Interviewer: What is the target?

Designer: A secreted bacterial protein, or possibly one domain of it.

Interviewer: Its sequence is: MLVTLVAMLCNGQLCMEKVVTNSEMSGITMTSCAVSAQIGIADWMSKGPYHEWRLQSYKCVAGTYVPKTHA

The starting antibody Fv is: VH: QVQLQESGPGLVKPSETLSLTCSVSGGSVSSYRLTWIRQPPGKGLEWVGYINKDGRTFYNPSLKSRITISVAPSKNHFSLELTSMTAADTAVYYCARGTEKEPRTLVYWGQGTLVTVSS VL: DIVMTQSPVSLPVTPGEPASISCNSSQSLEDDDLGNFLDWYLQKPGQSPKLMIYLVSKRAFGVPDRFSGSGSGTDFTLKISRVEAEDVGVYYCMQSLYLPPTFGPGTRVDIK

Predicted complex (target, then binder):
């Protein structure tokens, strides 16, 4: 089953969703996503384009997830 | 016209701390990303780190335990400290600043200052 | 770290002739929301680097229109339509999408 880790990231008032990883890319399961998401997101953010952004929230979802676009 | 000028010692002994200051004129340090870049003699460019408009610092992982970047807005300066210097740290050190719209792009550069690590 | 490569290492040119420099990244420099962060710098002998092109293709202030940039993903090109003597120096590409920002190794442009 595909599992997708989605982060809500904010920079000031601007917020957007980004797919951090999924089970095909990293082998996460729904359980490992629920337990370890914050550590995985912190590592992903420290090296990625969003390293100055703030993690507002996250979710683990079953299946493919299309990130919501803002304005 | 924005101008940046590095200042500090040209010679540092092994194991000592390098301290460099970048003076900004014709513009401000406030509200901008402030960056340090270095270039060993005859070699390419290496990003050292930056401090963002909110005072958060981001350092090259290869150096990060040794780096401190800070800003003194009242003097319109920002600074680099690099501890435990070795011969591998001999380089020309540049300060640079972006723009508000394009903080990642190094629009303004200082002239560079050579720092030699010598026993 | 994102590895940047450049070719050629050295580019001897005849004034008035075109020149082309390639830059490649070890992974894509595109982000759907942030854009494409590939810049080009020229370092003339004895000088600090100078921004020439940013965001792949935008010319910096004061840069002549004989300079152009193009590319996407992992492959980028800087072109000079007619090289002039003042264009001599080392050209570096830089990516600033991922941390740490990284530079290519440089392409030295000389008059032959």

Where is the site?

Designer: It centres on the loop from Gly48 to Glu52, with neighbouring Lys47 and the strand residues Met16 and Lys18. Antibody residues carry H: or L: for the heavy or light chain, numbered sequentially along each; unprefixed residues are the target's. All structures and outcomes here come from computation, with nothing measured by experiment. Each variant is compared with the parent, the best design so far.

Interviewer: The first variant takes H:Pro103 to Asp, L:Leu97 to Phe and L:Tyr98 to Gln. The proline has no steady contact, the leucine touches Pro49, and the tyrosine touches Gly48 and Pro49. Does it retain less affinity than the starting design?

Designer: No, it is predicted to hold more, and becomes the parent. L:Phe97 covers both Gly48 and Pro49, and L:Gln98 hydrogen-bonds to the Lys47 backbone. Those gains may outweigh placing H:Asp103 near the like-charged Glu52, though no substitution can be credited alone.

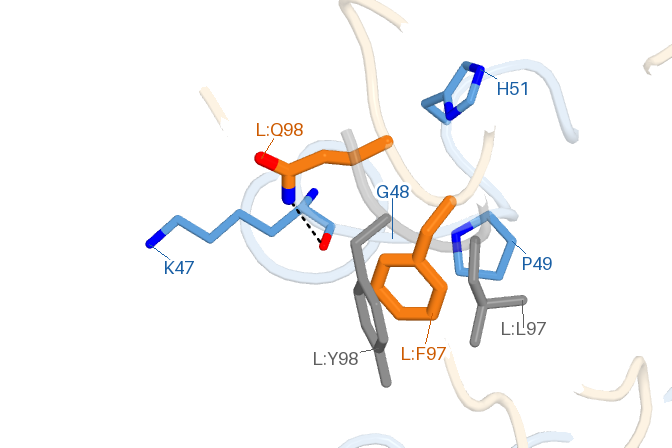
L:Leu97 to Phe and L:Tyr98 to Gln beside Lys47, Gly48 and Pro49, with old side chains gray, new ones orange and target residues blue. Throughout, dashed lines are the polar contacts of just the one model drawn; a bond that most other predictions lack is treated as absent in the text.

Interviewer: Next come H:Phe58 to Leu, L:Phe37 to Asn and L:Leu99 to Ala, whose original side chains rest against Glu52, Pro49 and His51 respectively. Is binding diminished?

Designer: Yes, greatly, in the prediction, so the parent stays. The model finds no convincing arrangement for the complex. Shrinking these nonpolar side chains together probably removes too much support around the loop.

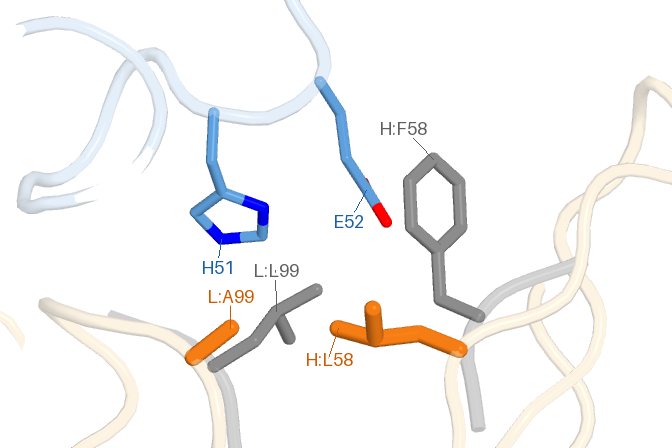
L:Leu99 to Ala and H:Phe58 to Leu, with His51 and Glu52.

Interviewer: Take H:Tyr50 to Ile, L:Phe97 to Leu and L:Gln98 to Asp. The tyrosine hydrogen-bonds to Glu52, the phenylalanine covers Gly48 and Pro49, and the glutamine bonds to the Lys47 backbone. Does complementarity improve?

Designer: No, modelled binding worsens. H:Ile50 has no steady contact, L:Leu97 keeps only Pro49, and L:Asp98 merely grazes the target. The antibody shifts, and H:Lys53 replaces H:Arg33 in the salt bridge to Glu52. The lost hydrogen bonds are a plausible cause.

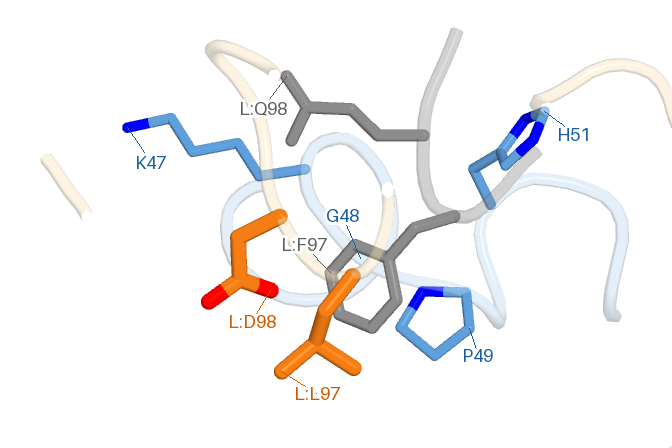
L:Phe97 to Leu and L:Gln98 to Asp near Lys47, Gly48 and Pro49.

Interviewer: L:Asp31 forms a salt bridge with Lys18, hydrogen-bonds to Tyr50 and lies against it and Pro49. Is L:Asp31 to Leu an improvement?

Designer: No, it is a large predicted step backward, with no reliable placement on the target. Leucine is similar in size but has no charge and cannot accept a hydrogen bond, so the carboxylate is probably what matters.

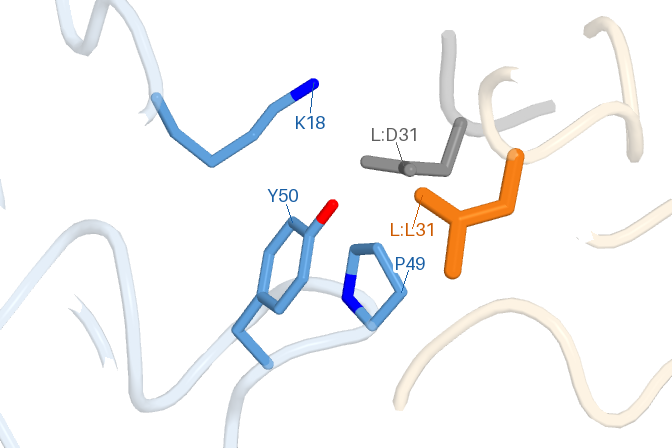
L:Asp31 to Leu, with Lys18, Pro49 and Tyr50.

Interviewer: Now H:Asn52 to Gly, H:Phe58 to Met and L:Leu34 to Met. The asparagine hydrogen-bonds to Glu52, the phenylalanine leans on Glu52, and the leucine touches Pro49 and Tyr50. Does this help or hurt?

Designer: It hurts predicted binding. L:Met34 additionally reaches Trp53, but H:Gly52 loses contact and H:Met58 only brushes His51. The extra reach apparently cannot make up for a looser hold on Glu52.

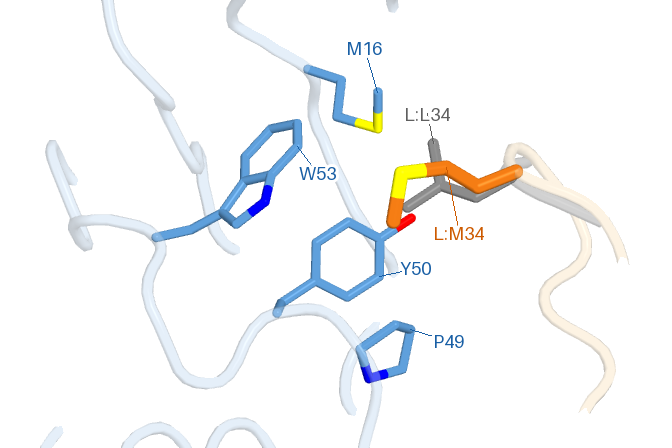
L:Leu34 to Met among Met16, Pro49, Tyr50 and Trp53.

Interviewer: L:Phe37 sits against Pro49. Could I order L:Phe37 to Leu without worrying about losing binding?

Designer: Going by the prediction, yes: binding should improve, and this becomes the parent. Leucine still meets Pro49. H:Phe58 gains contact with His51 and H:Asn52 rests against Glu52, although L:Gln98 loses its backbone bond and L:Phe97 leaves Gly48. The smaller nonpolar side chain may let the loop settle toward the heavy chain.

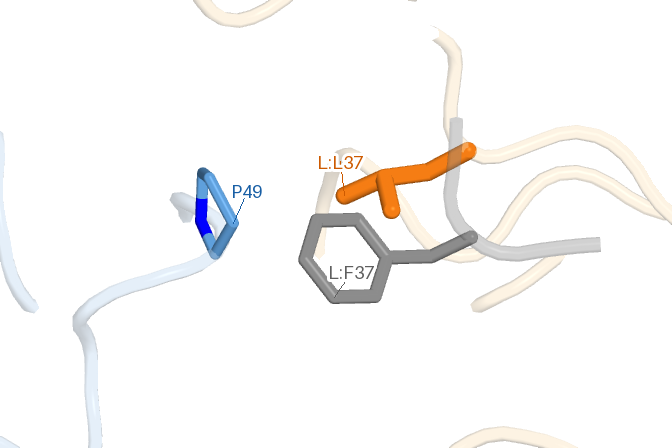
L:Phe37 to Leu beside Pro49.

Interviewer: Consider L:Asp33 to Trp, L:Leu37 to Pro and L:Gln98 to Trp. The aspartate pairs with Lys18 and touches Met16, the leucine meets Pro49, and the glutamine lies along Lys47. Does this variant retain less affinity?

Designer: Yes, it is computed to retain less. L:Trp33 touches Leu14 and Met16 but gives up the salt bridge, L:Pro37 loses Pro49, and L:Trp98 lies against Gly48. Added bulk seems a poor exchange for the lost interactions.

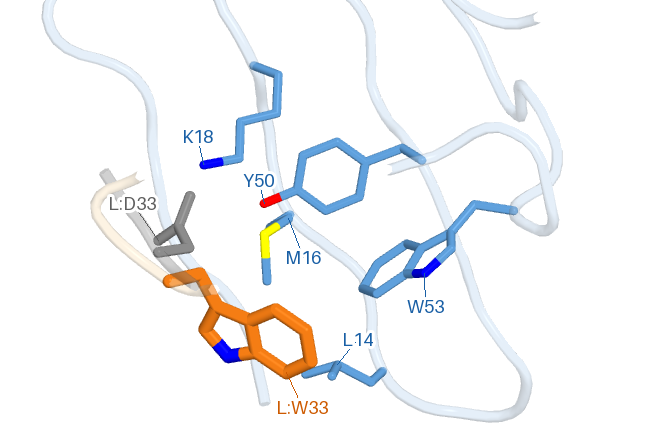
L:Asp33 to Trp, with Leu14, Met16 and Lys18.

Interviewer: What about H:Arg33 to Leu, H:Asn52 to Arg and L:Asp32 to Glu? The arginine makes a salt bridge to Glu52, the asparagine hydrogen-bonds to it, and the aspartate hardly reaches Lys18. Is binding diminished?

Designer: Yes, the model has it diminished. H:Leu33 makes no steady contact, and L:Glu32 remains marginal. H:Arg52 takes over the salt bridge and hydrogen-bonds to Asn11, while H:Phe58 loses His51. This suggests that where the positive charge sits matters.

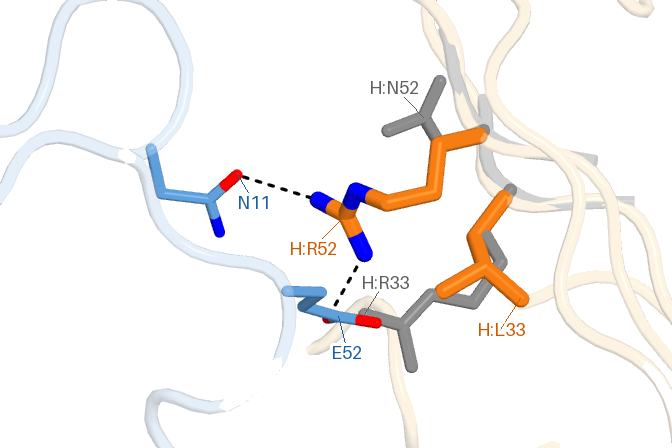
H:Asn52 to Arg and H:Arg33 to Leu near Asn11 and Glu52, with the old binder laid onto the new pose.

Interviewer: Then H:Gly98 to Pro, H:Thr105 to Ser and L:Pro101 to Tyr, none of which starts in steady contact with the target. Does complementarity improve?

Designer: Yes, predicted binding improves, and this is the new parent. L:Tyr101 lies against His51, L:Phe97 regains Gly48, and L:Gln98 recovers its bond to the Lys47 backbone. The new ring is an attractive explanation, but the heavy-chain substitutions, still out of contact, could contribute by shaping their loop.

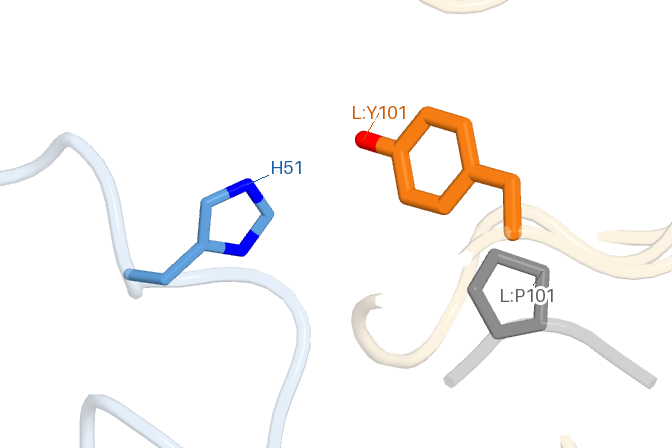
L:Pro101 to Tyr beside His51.

Interviewer: H:Phe58 lies across His51 and Glu52. Is H:Phe58 to Val an improvement on this parent?

Designer: No, a step backward in modelled binding. Valine scarcely reaches Glu52. H:Arg33 loses its salt bridge, though H:Arg56 forms one, and H:Tyr50 loses its bond to His51. The ring probably helps position both target residues for their polar partners.

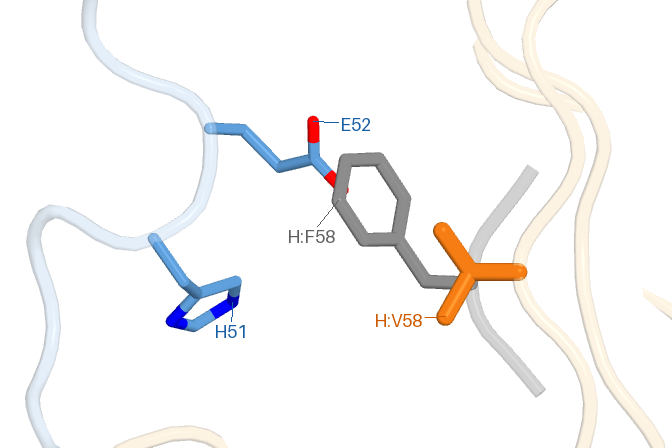
H:Phe58 to Val, with His51 and Glu52.

Interviewer: Here is H:Arg33 to Leu with L:Asp33 to Tyr and L:Leu37 to Glu. The originals pair with Glu52, bridge to Lys18 while touching Met16, and meet Pro49, respectively. Help or hurt?

Designer: It hurts badly, by the computation. L:Tyr33 touches Leu14, Met16 and Trp53, but H:Leu33 and L:Glu37 have no steady partners. Losing charge pairing at both ends of the site, along with a nonpolar contact to Pro49, likely explains it.

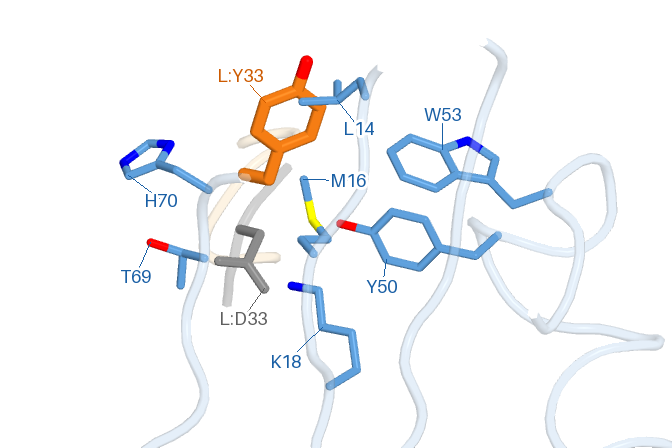
L:Asp33 to Tyr among Leu14, Met16, Lys18 and Trp53.

Interviewer: Suppose I take H:Phe58 to Tyr, L:Asp31 to Glu and L:Leu34 to Ile. The phenylalanine covers His51 and Glu52, the aspartate bonds to Lys18 and Tyr50, and the leucine touches Pro49 and Tyr50. Can I order that without fear of losing binding?

Designer: Yes, predicted binding holds about steady, though without a gain the parent stays. Each new residue keeps its predecessor's contacts, presumably because the ring, the acid and the branched nonpolar chain are all preserved.

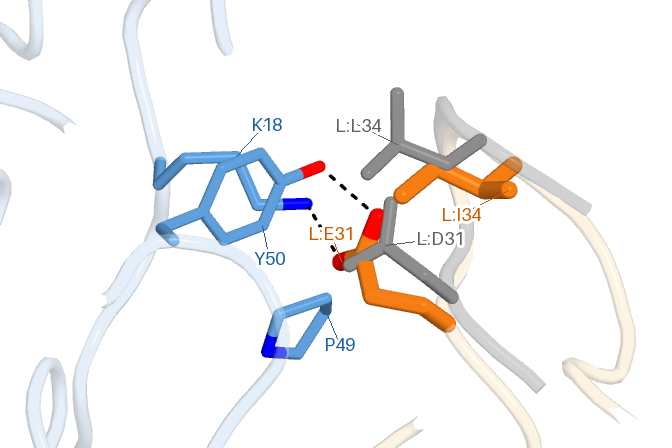
L:Asp31 to Glu and L:Leu34 to Ile, with Lys18, Pro49 and Tyr50.

Interviewer: Next, H:Arg33 to Gln, H:Lys53 to Gln and L:Leu34 to Phe. The arginine pairs with Glu52, the lysine grazes Asn11, and the leucine touches Pro49 and Tyr50. Is less affinity retained?

Designer: Yes, far less is predicted. H:Gln33 still hydrogen-bonds to Glu52, H:Gln53 has no steady contact, and L:Phe34 extends to Trp53, while L:Phe97 leaves Gly48 and L:Gln98 loses its backbone bond. A neutral amide may be a weak substitute for arginine, or the larger ring may displace the loop.

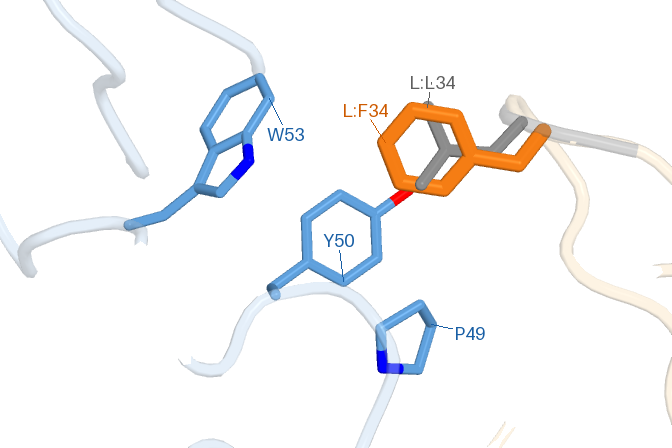
L:Leu34 to Phe near Pro49, Tyr50 and Trp53.

Interviewer: Now H:Arg56 to Tyr, L:Phe97 to Tyr and L:Tyr101 to Leu. The arginine bonds to the Glu52 backbone, the phenylalanine covers Gly48 and Pro49, and the tyrosine meets His51. Is binding diminished?

Designer: Yes, it is expected to be. L:Tyr97 keeps the same contacts, while H:Tyr56 and L:Leu101 lose theirs, making those two the likelier causes.

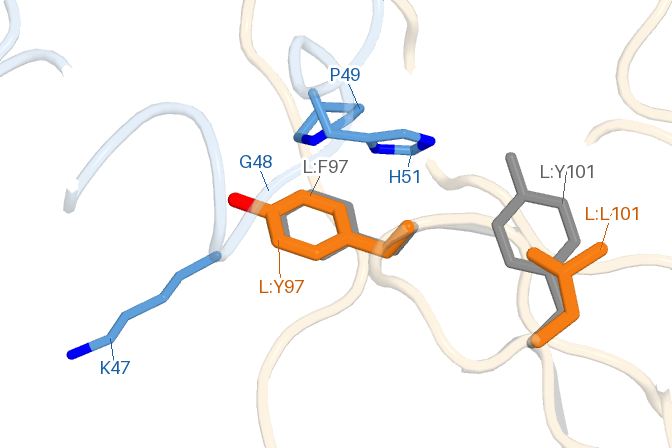
L:Phe97 to Tyr and L:Tyr101 to Leu, with Gly48, Pro49 and His51.

Interviewer: Take H:Tyr50 to Pro, H:Arg56 to Lys and L:Asp31 to Glu. The tyrosine hydrogen-bonds to His51 and Glu52, the arginine to the Glu52 backbone, and the aspartate engages Lys18, Pro49 and Tyr50. Does complementarity improve?

Designer: No, computed binding worsens sharply. H:Pro50 and H:Lys56 have no steady contact, and H:Phe58 comes away from the target too. L:Glu31 keeps its bonds to Lys18 and Tyr50 and was tolerated earlier, so suspicion falls on the heavy chain, where proline may also distort the backbone.

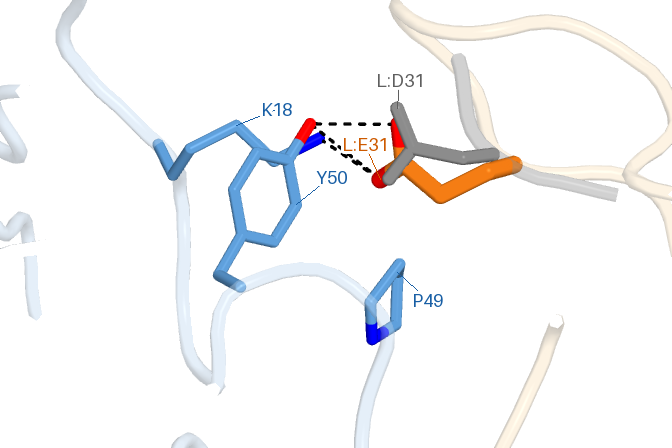
L:Asp31 to Glu beside Lys18, Pro49 and Tyr50.

Interviewer: And H:Tyr50 to Ile alone, replacing the residue that bonds to His51 and Glu52? Is that an improvement?

Designer: No, the prediction is a step backward. Isoleucine only skims Glu52, and H:Phe58 loses His51. A new salt bridge from H:Asp54 to Arg54 comes with H:Arg56 near that same positive charge. Tyrosine's reach and hydroxyl both appear useful here.

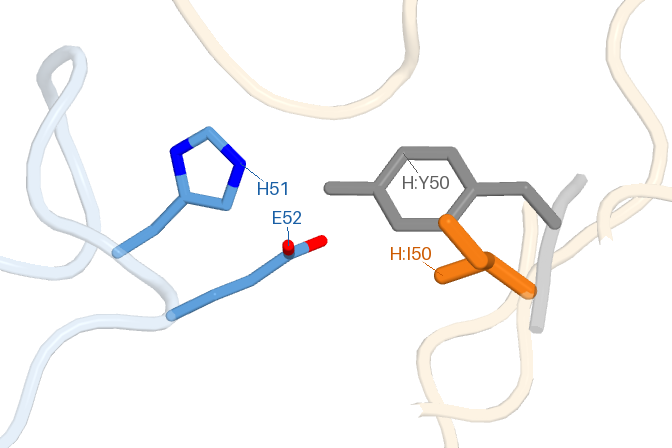
H:Tyr50 to Ile, with His51 and Glu52.

Interviewer: L:Phe97 covers Gly48 and Pro49. Does L:Phe97 to His help or hurt?

Designer: It hurts modelled binding. Histidine keeps Pro49 but loses Gly48. A smaller, more polar ring probably covers this flat stretch of loop less well.

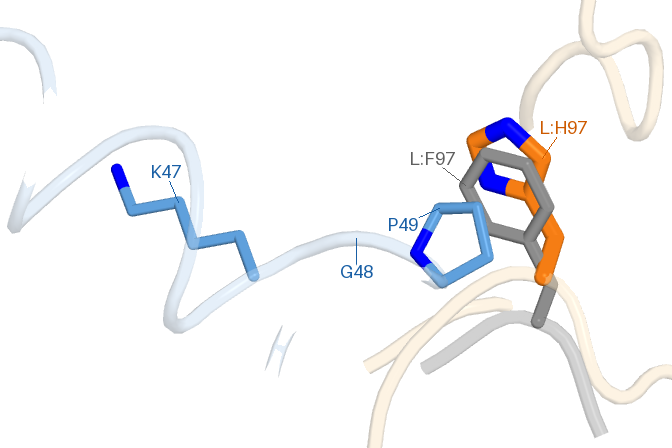
L:Phe97 to His near Lys47, Gly48 and Pro49.

Interviewer: Consider H:Lys53 to Ser, L:Asp33 to Asn and L:Leu99 to Tyr. The lysine grazes Asn11, the aspartate pairs with Lys18 and touches Met16, and the leucine meets His51. Is that safe to order without losing binding?

Designer: No, predicted binding drops. H:Ser53 has no steady contact, and L:Tyr99 still meets His51. L:Asn33 keeps Met16 but trades the salt bridge for a hydrogen bond to Lys18. The lost charge is a plausible cause, though it is not isolated.

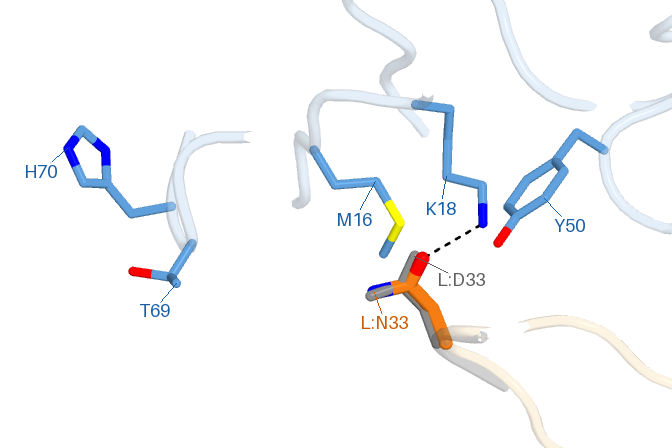
L:Asp33 to Asn, with Met16, Lys18 and Tyr50.

Interviewer: Which design comes out best?

Designer: The parent carrying H:Gly98 to Pro, H:Pro103 to Asp, H:Thr105 to Ser, L:Phe37 to Leu, L:Leu97 to Phe, L:Tyr98 to Gln and L:Pro101 to Tyr. Its predicted binding is far better than the start's, with moderate confidence in the modelled interface.

Its sequence is: VH: QVQLQESGPGLVKPSETLSLTCSVSGGSVSSYRLTWIRQPPGKGLEWVGYINKDGRTFYNPSLKSRITISVAPSKNHFSLELTSMTAADTAVYYCARPTEKEDRSLVYWGQGTLVTVSS VL: DIVMTQSPVSLPVTPGEPASISCNSSQSLEDDDLGNLLDWYLQKPGQSPKLMIYLVSKRAFGVPDRFSGSGSGTDFTLKISRVEAEDVGVYYCMQSFQLPYTFGPGTRVDIK

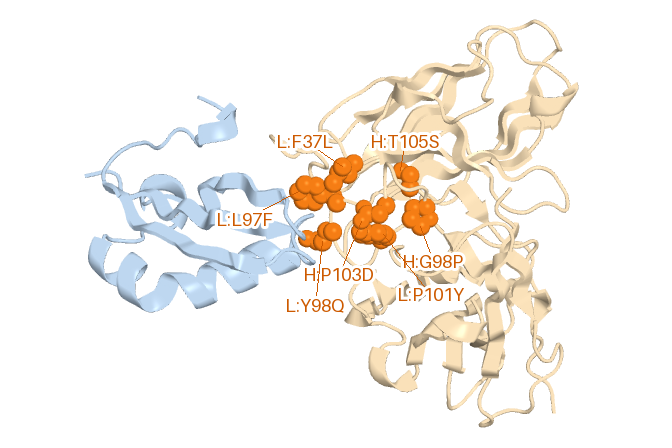
The whole final complex, with the target pale blue, the binder pale orange and side chains that differ from the start as orange spheres.

Interviewer: So what does this target want from a binder?

Designer: The predictions favor complementary charges on either side of a snugly covered loop. For Lys18, they favor acids at L:31 and L:33. For Glu52, they favor H:Arg33, backed by hydrogen bonds from H:Tyr50, H:Asn52 and H:Arg56. His51 suits an aromatic ring at H:58, with L:Leu99 and L:Tyr101 alongside. Around Gly48 and Pro49, the preference is for L:Phe97 and medium-sized nonpolar side chains at L:34 and L:37, with L:Gln98 reaching the Lys47 backbone.

The clearest things to avoid, from single substitutions, are leucine in place of the acid at L:31 and smaller replacements for the rings at H:50, H:58 and L:97. The combined variants also argue against neutralising H:Arg33 or L:Asp33, even when other contacts, such as those to Leu14 or Trp53, are gained.